Q: The target is a bacterial cold shock domain-containing protein, with this sequence: MPHPGRERGLVKWFDRRKHYGFIVRAGKPEIYVHRSAIQGQRLPRPGDLVEFSVEESARGPAAVEVSLIATGAEAAA

The starting binder is a nanobody: EVQLVESGGGLVQAGESLRLSCAASGSLSNFLILGWYRQPPGKQREGVAAILLNGKLNYAESVKGRFAISKANAKNTVYLQMNSLRPEDTAVYYCKVDAPYSDYWGQGTQVTVSS

Co-folded model of the target and the binder:
């Protein structure tokens, strides 16, 4: 269960060299994530299930306090 | 809130097939992961198959080539086609829906495969 005030999405891609990527959301536009907003040492991989809060900025919404819930390989396998 | 009801379980002999259904009381258009899990006797629940929002299908190694997950959006139903069943596939099978703000579990359906 997601924590109150947070939502979940699936990592679309993450560029390790540029330190940013995007998370797809069900029924909403995909959302930007910077490495600095990701908790832990493991970098996001496509298909990871993540939980995050949304922070609004002049450049649009961004995912913050991003934590891994399950890797794509672990989702129902 | 979504309610999930599994059906299609039963007793079959090794080598036979079953198709499980998971009927959702609401739309499945807002899912992140649609999945089937199973709990074998005396063991912890384990993942079997999933459909991710990006369309990718995931399978446990032990069921690859034998099981196929699918969905029918018009019927709000998720399926698990189980072919070439083995005694070790004996378990209670559960469907699960991961949504952005909640997840939902069905109550389960028993599958028993005799040798």
């Amino acid at each position: 269960m997601p924590h109150p005030g947070r939502e979940r999405g699936l990592v679309k891609w993450f560029d390790r060299r540029k330190h940013y990527g995007f998370i797809v959301r069900a029924g909403k536009p995909e959302i930007y994530v910077h490495r600095s907003a990701i908790q832990g040492q493991r970098l996001p991989r496509p298909g990871d299930l993540v939980e995050f809060s949304v922070e609004e900025s002049a450049r649009g919404p961004a995912a913050v306090e991003v934590s891994l819930i399950a890797t794509g390989a672990e989702a129902a396998a | 809130e979504v309610q999930l009801v599994e059906s299609g379980g039963g007793l079959v002999q090794a080598g036979e097939s079953l198709r499980l259904s998971c009927a959702a009381s609401g739309s499945l258009s807002n899912f992140l992961i649609l999945g089937w899990y199973r709990q074998p006797p005396g063991k912890q629940r384990e993942g079997v198959a999933a459909i991710l929002l990006n369309g990718k299908l995931n399978y446990a190694e032990s069921v690859k080539g034998r099981f196929a997950i699918s969905k029918a959006n018009a019927k709000n139903t998720v399926y698990l086609q189980m072919n070439s069943l083995r005694p070790e596939d004996t378990a209670v099978y559960y469907c699960k829906v991961d949504a952005p703000y909640s997840d939902y579990w069905g109550q389960g359906t028993q599958v028993t495969v005799s040798s």

A: All structures and binding effects here come from computation, not experiment.

Q: The binder's Asp98, in CDR3, only grazes the target's Arg8. Gain, loss or no change from Asp98Glu?

A: No real change is predicted, so the starting design remains the template, the best so far on which each variant is built. Glu98 forms a salt bridge with the target's Arg8 and rests against its Leu49, but these contacts bring no evident benefit.

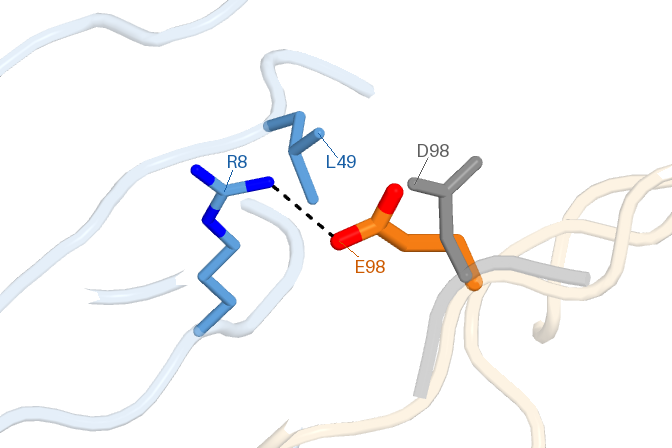
Asp98Glu is shown with the old side chain in gray, the new one in orange, and target residues Arg8 and Leu49 in blue. Each close-up shows one of several predicted models, with close polar atoms joined by dashes; the text counts only contacts that most of the models share.

Q: In the binder's CDR2, Asn58 hydrogen-bonds to the backbone of the target's Gly72. Is the Asn58Gln variant predicted to be a stronger binder?

A: No, it is predicted to be weaker, and it cannot be placed reliably on the target. Glutamine keeps the amide but adds a carbon, so the extra reach may fit poorly here.

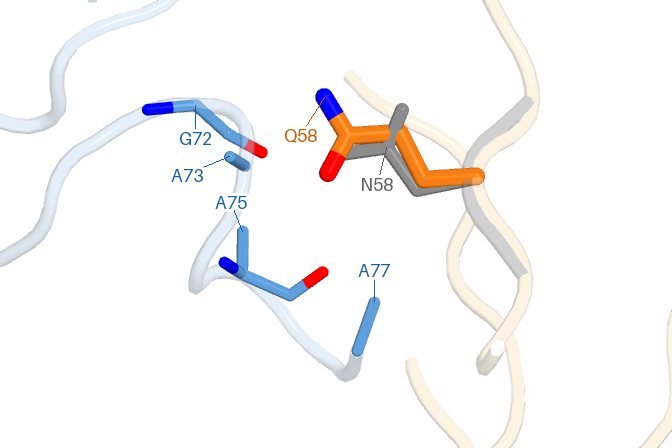
Asn58Gln is laid onto the template's pose, beside target residues Gly72, Ala73, Ala75 and Ala77.

Q: The binder's Tyr101, in CDR3, lies against the target's Glu7 and hydrogen-bonds to its Lys28. Which is expected to bind more tightly, the Tyr101Phe variant or the template?

A: Neither; they look equivalent in the predictions, and tyrosine stays. Phe101 loses the hydrogen bond but contacts the target's Arg6 and Glu7, which suggests that the ring matters more than its hydroxyl.

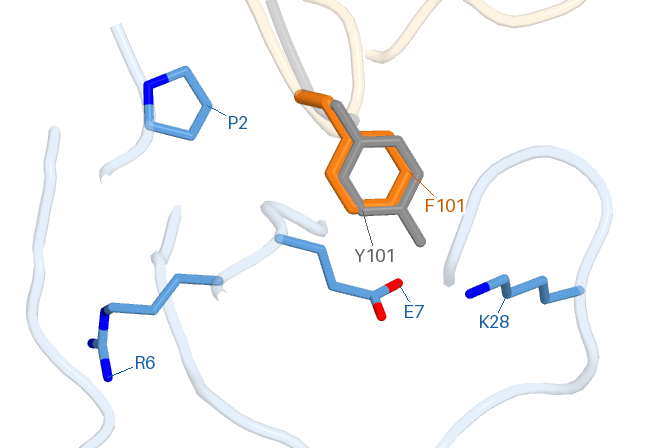
Tyr101Phe is shown with target residues Pro2, Arg6, Glu7 and Lys28.

Q: Leu32, in the binder's CDR1, nestles against the target's Arg8, Gly9 and Leu49. Could Leu32Ile boost predicted affinity?

A: No, it is expected to reduce binding, and the variant's position on the target is uncertain. Isoleucine is the same size but branches closer to the backbone, a shape that may sit badly on these target strands.

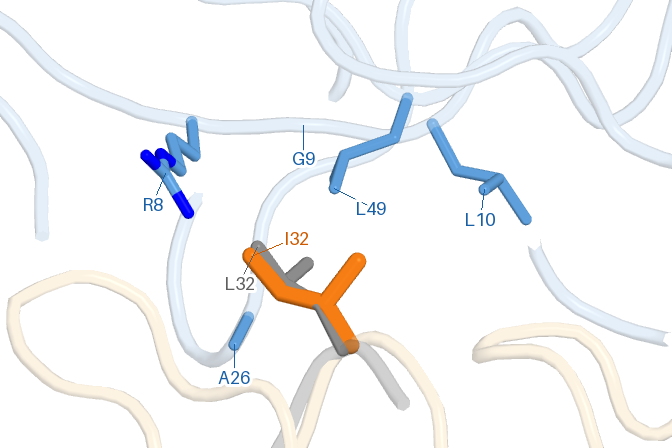
Leu32Ile appears with target residues Arg8, Gly9, Leu10, Ala26 and Leu49.

Q: Tyr101His changes the binder ring that meets the target's Glu7 and Lys28. Is weaker binding expected than with the template?

A: Yes, weaker binding is predicted. No dependable bound arrangement emerges, so the new contacts are unknown. Since phenylalanine is tolerated, histidine's ring may be too small or too polar.

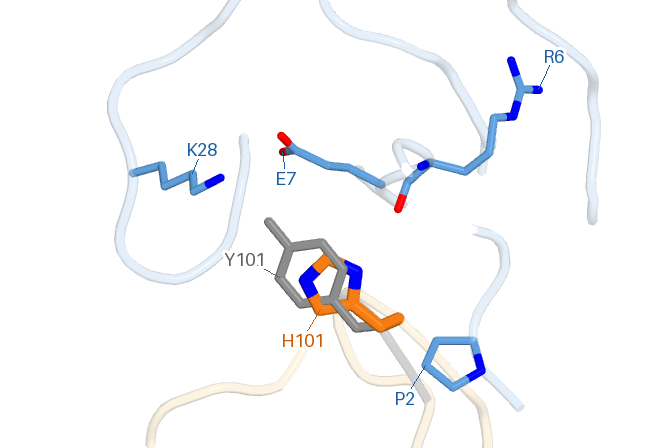
Tyr101His is drawn with target residues Pro2, Arg6, Glu7 and Lys28.

Q: Tyr101Met replaces that same tyrosine, beside the target's Glu7 and Lys28, with a flexible nonpolar chain. Gain, loss or no change?

A: A predicted loss, again without a trustworthy placement. Being hydrophobic seems insufficient here, and the flat face of a six-membered aromatic ring may be what counts.

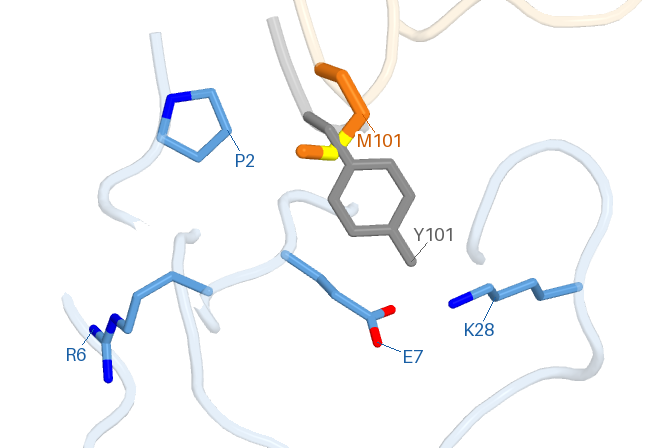
Tyr101Met appears with target residues Pro2, Arg6, Glu7 and Lys28.

Q: The binder's Tyr59, in CDR2, just brushes the target's Ala77. Is the Tyr59Phe variant modelled as a stronger binder?

A: No, it is predicted to bind about as well, so the template is unchanged. Phe59 makes only glancing contact with the target's Ala76, and the hydroxyl probably contributes little at this fringe of the interface.

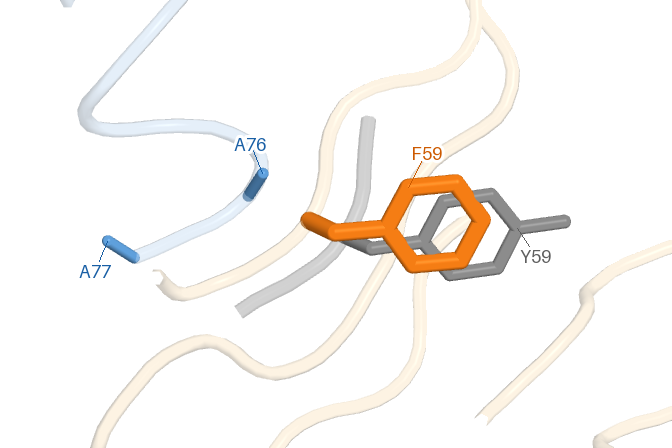
Tyr59Phe is shown with target residues Ala76 and Ala77.

Q: Asn58Phe puts a ring in place of the binder amide that bonds to the target's Gly72 backbone. Which has the tighter computed binding, this variant or the template?

A: The template does, according to the predictions, and how the variant would sit is unclear. Like glutamine, phenylalanine reaches farther than asparagine, so room may be limited beside this target helix.

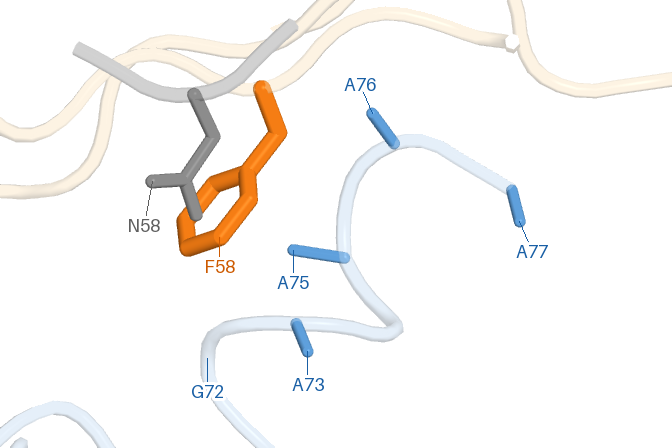
Asn58Phe is drawn with target residues Gly72, Ala73, Ala75, Ala76 and Ala77.

Q: Back at the binder's Asp98, with its faint contact to the target's Arg8, could Asp98Ile boost the modelled affinity?

A: Yes, a large boost is predicted, and this variant becomes the template. Ile98 presses against the target's Leu49, while the binder's Ile33 loses its contact there. The binder's Ala99 and Ser102 also gain backbone hydrogen bonds to the target's Arg8. Glutamate reaches Leu49 too without helping, so the benefit may come from placing an uncharged, hydrophobic side chain there and letting Arg8 engage the rest of CDR3.

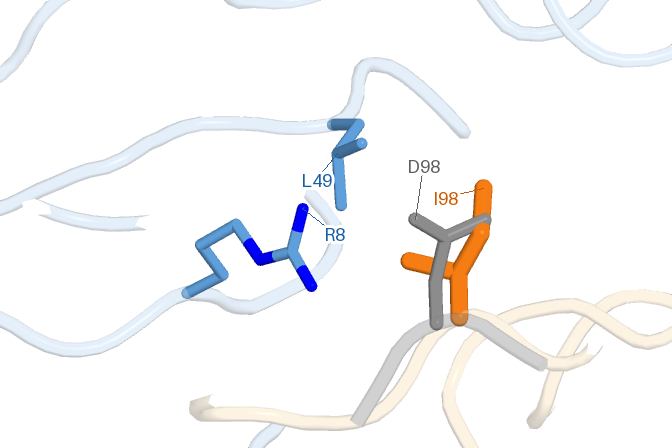
Asp98Ile appears with target residues Arg8 and Leu49.

Q: The binder's Tyr101 still contacts the target's Glu7 and Lys28. Is the Tyr101Arg variant predicted to bind less well than the new template?

A: Yes, weaker binding is expected. Arg101 hydrogen-bonds to the backbone of the target's Arg6, but brings a positive charge close to its Lys28. Repulsion and loss of the aromatic ring plausibly outweigh the new bond.

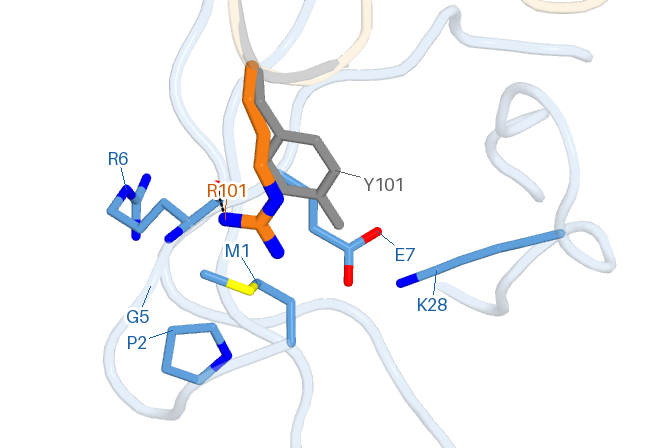
Tyr101Arg is shown with target residues including Arg6, Glu7 and Lys28.

Q: In this template, Asp103 of the binder's CDR3 forms a salt bridge with the target's Arg8. Gain, loss or no change from Asp103Met?

A: A large predicted loss. Met103 scarcely reaches Arg8 and has no charge to pair with it, so the missing salt bridge is the likely cause.

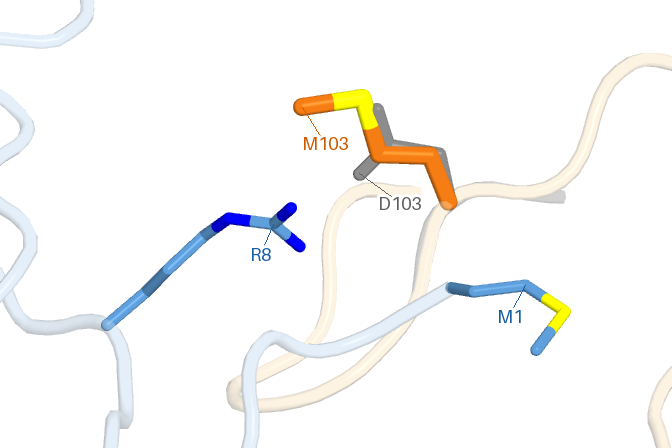
Asp103Met is drawn with target residues Met1 and Arg8.

Q: Asn30, in the binder's CDR1, skims the target's Ala26 and Gly27. Is the Asn30Leu variant expected to be a stronger binder?

A: Yes, it is predicted to be stronger, and Asn30Leu joins Asp98Ile in the template. Leu30 itself hardly meets the target's Ala26, but the binder's Leu32 now settles against that residue. The effect may be indirect, through a shift in CDR1, as Leu30's own contacts do not explain it.

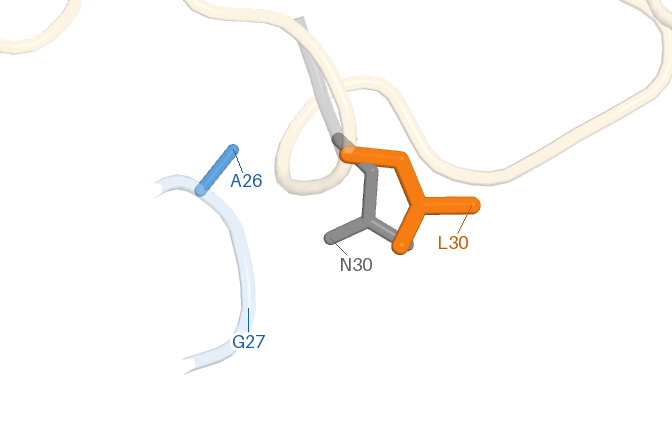
Asn30Leu appears with target residues Ala26 and Gly27.

Q: The binder's Ser102, in CDR3, hydrogen-bonds through its backbone to the target's Arg8. Which is predicted to bind more tightly, the Ser102Ala variant or the template?

A: Neither; their computed binding is about equal, and serine stays. Ala102 keeps the bond and adds contact with the target's Met1. A bond made by the backbone presumably has little need of the serine hydroxyl.

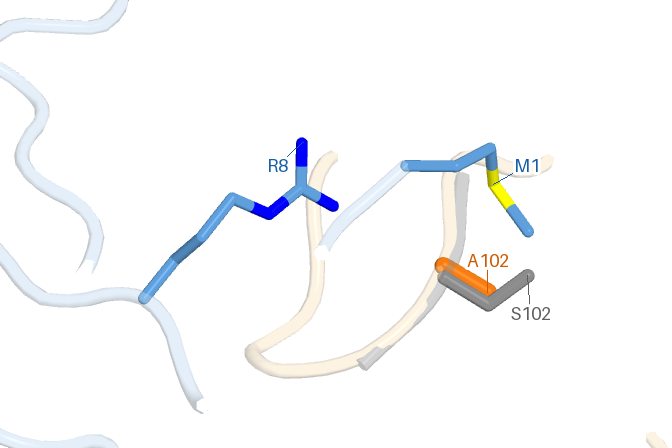
Ser102Ala is shown with target residues Met1 and Arg8.

Q: Ala99, in the same binder loop, also bonds to the target's Arg8 through its backbone. Could Ala99Lys boost the computed affinity?

A: No, it is expected to reduce binding. The backbone bond survives, but contacts shift elsewhere: the binder's Leu30 replaces its Leu32 against the target's Ala26, and the binder's Leu52 parts from the target's Gly47. The long, charged lysine may unsettle the neighboring loops, though the link is uncertain.

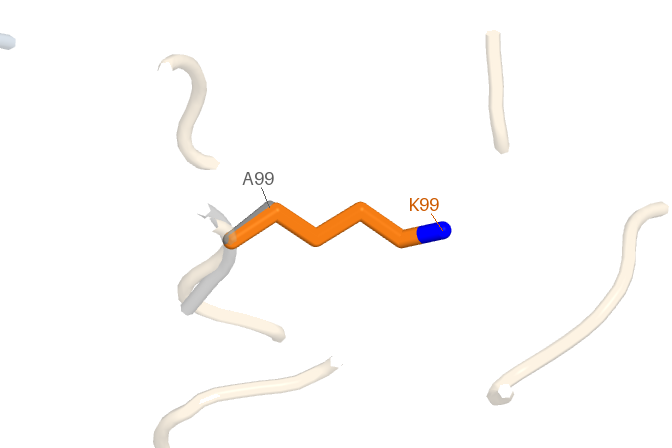
Ala99Lys is shown with no target residue close enough to be drawn.

Q: Leu53, in the binder's CDR2, rests on the target's Val24 and Ala26. Would weaker binding be expected from Leu53Phe?

A: Yes, the predicted binding is weaker. Phe53 touches the same residues, so the contacts offer no clear explanation. A rigid ring may simply match this small nonpolar patch less well than leucine.

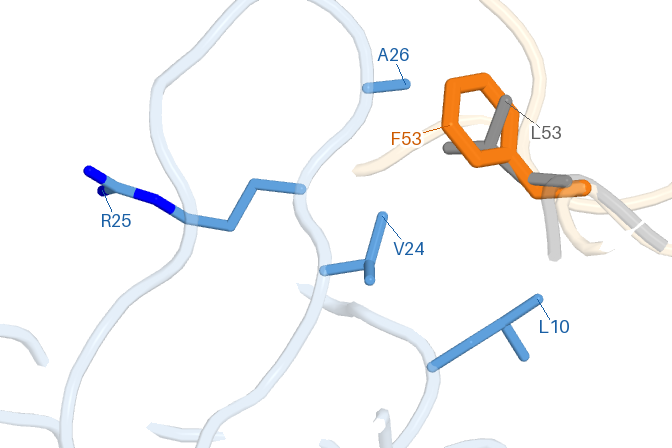
Leu53Phe appears with target residues Leu10, Val24, Arg25 and Ala26.

Q: Asp103Lys reverses the charge on the binder's side of the salt bridge with the target's Arg8. Gain, loss or no change?

A: A large predicted loss, with no reliable picture of the complex. Lysine cannot form that bridge and probably repels Arg8. Together with Asp103Met, this points to a need for negative charge here.

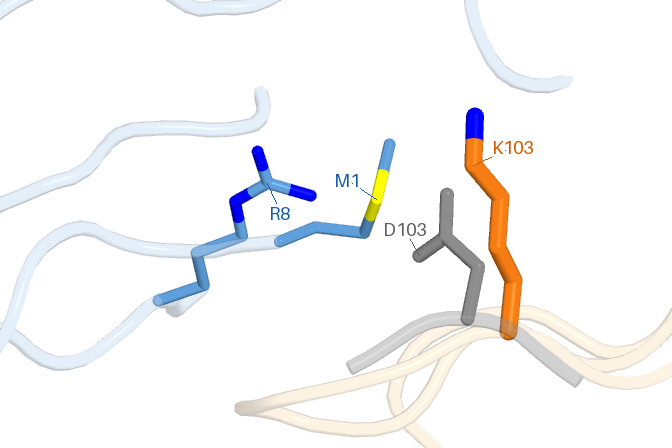
Asp103Lys is drawn with target residues Met1 and Arg8.

Q: The binder's Asn58 now leans on the target's Ala76 as well as bonding to its Gly72 backbone. Is the Asn58Ile variant modelled as a stronger binder?

A: Yes, it is predicted to be stronger, and the mutation is kept. Ile58 gives up the hydrogen bond and fits against the target's Gly72 and Ala76. A compact hydrophobic side chain may suit these small helix residues better than the longer glutamine or bulkier phenylalanine, although those variants come from an earlier template.

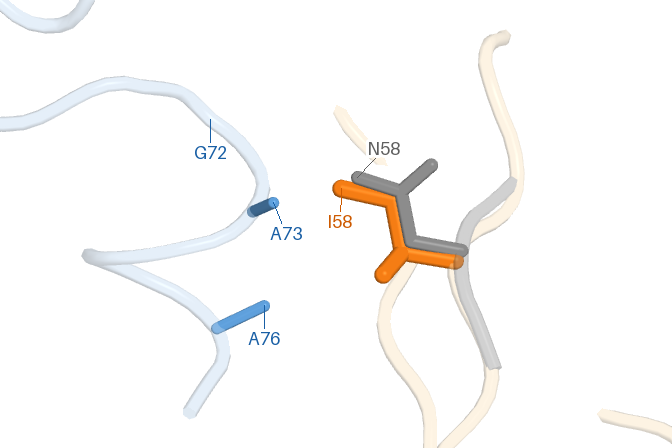
Asn58Ile is shown with target residues Gly72, Ala73 and Ala76.

Q: Which design is best overall?

A: Asn30Leu+Asn58Ile+Asp98Ile, which has a confidently modelled interface and is predicted to bind far better than the starting nanobody. Its sequence is: EVQLVESGGGLVQAGESLRLSCAASGSLSLFLILGWYRQPPGKQREGVAAILLNGKLIYAESVKGRFAISKANAKNTVYLQMNSLRPEDTAVYYCKVIAPYSDYWGQGTQVTVSS

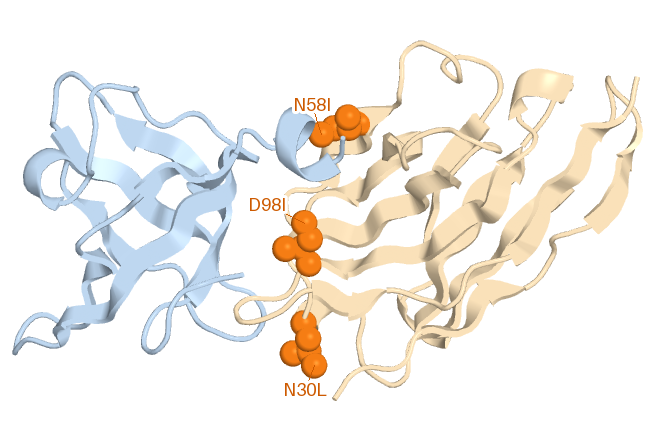
The whole final complex is shown with the target in pale blue, the binder in pale orange and the mutated side chains as orange spheres.

Q: What does this target want from a binder?

A: The predictions favor a CDR3 organized around the target's Arg8, with backbone hydrogen bonds from binder residues Ala99, Pro100 and Ser102 and a salt bridge from Asp103. They also favor hydrophobic isoleucine at binder position 98, against the target's Leu49, and tyrosine or phenylalanine at 101, against its Glu7.

Around that center, they favor aliphatic side chains. The binder's Leu32, Ile33 and Leu52 gather on the target's Leu10, binder Leu53 covers the target's Val24 and Ala26, and binder Ile58 meets the target helix, which the framework's Tyr37 also contacts. Leucine at binder position 30 seems to help indirectly.

In the binder, the predictions argue against removing or reversing the charge at 103, against histidine, methionine or arginine at 101, and against lysine at 99 or glutamine at 58. Shape appears to matter as well as hydrophobicity, since isoleucine at 32 and phenylalanine at 53 or 58 are all nonpolar, yet each weakens predicted binding.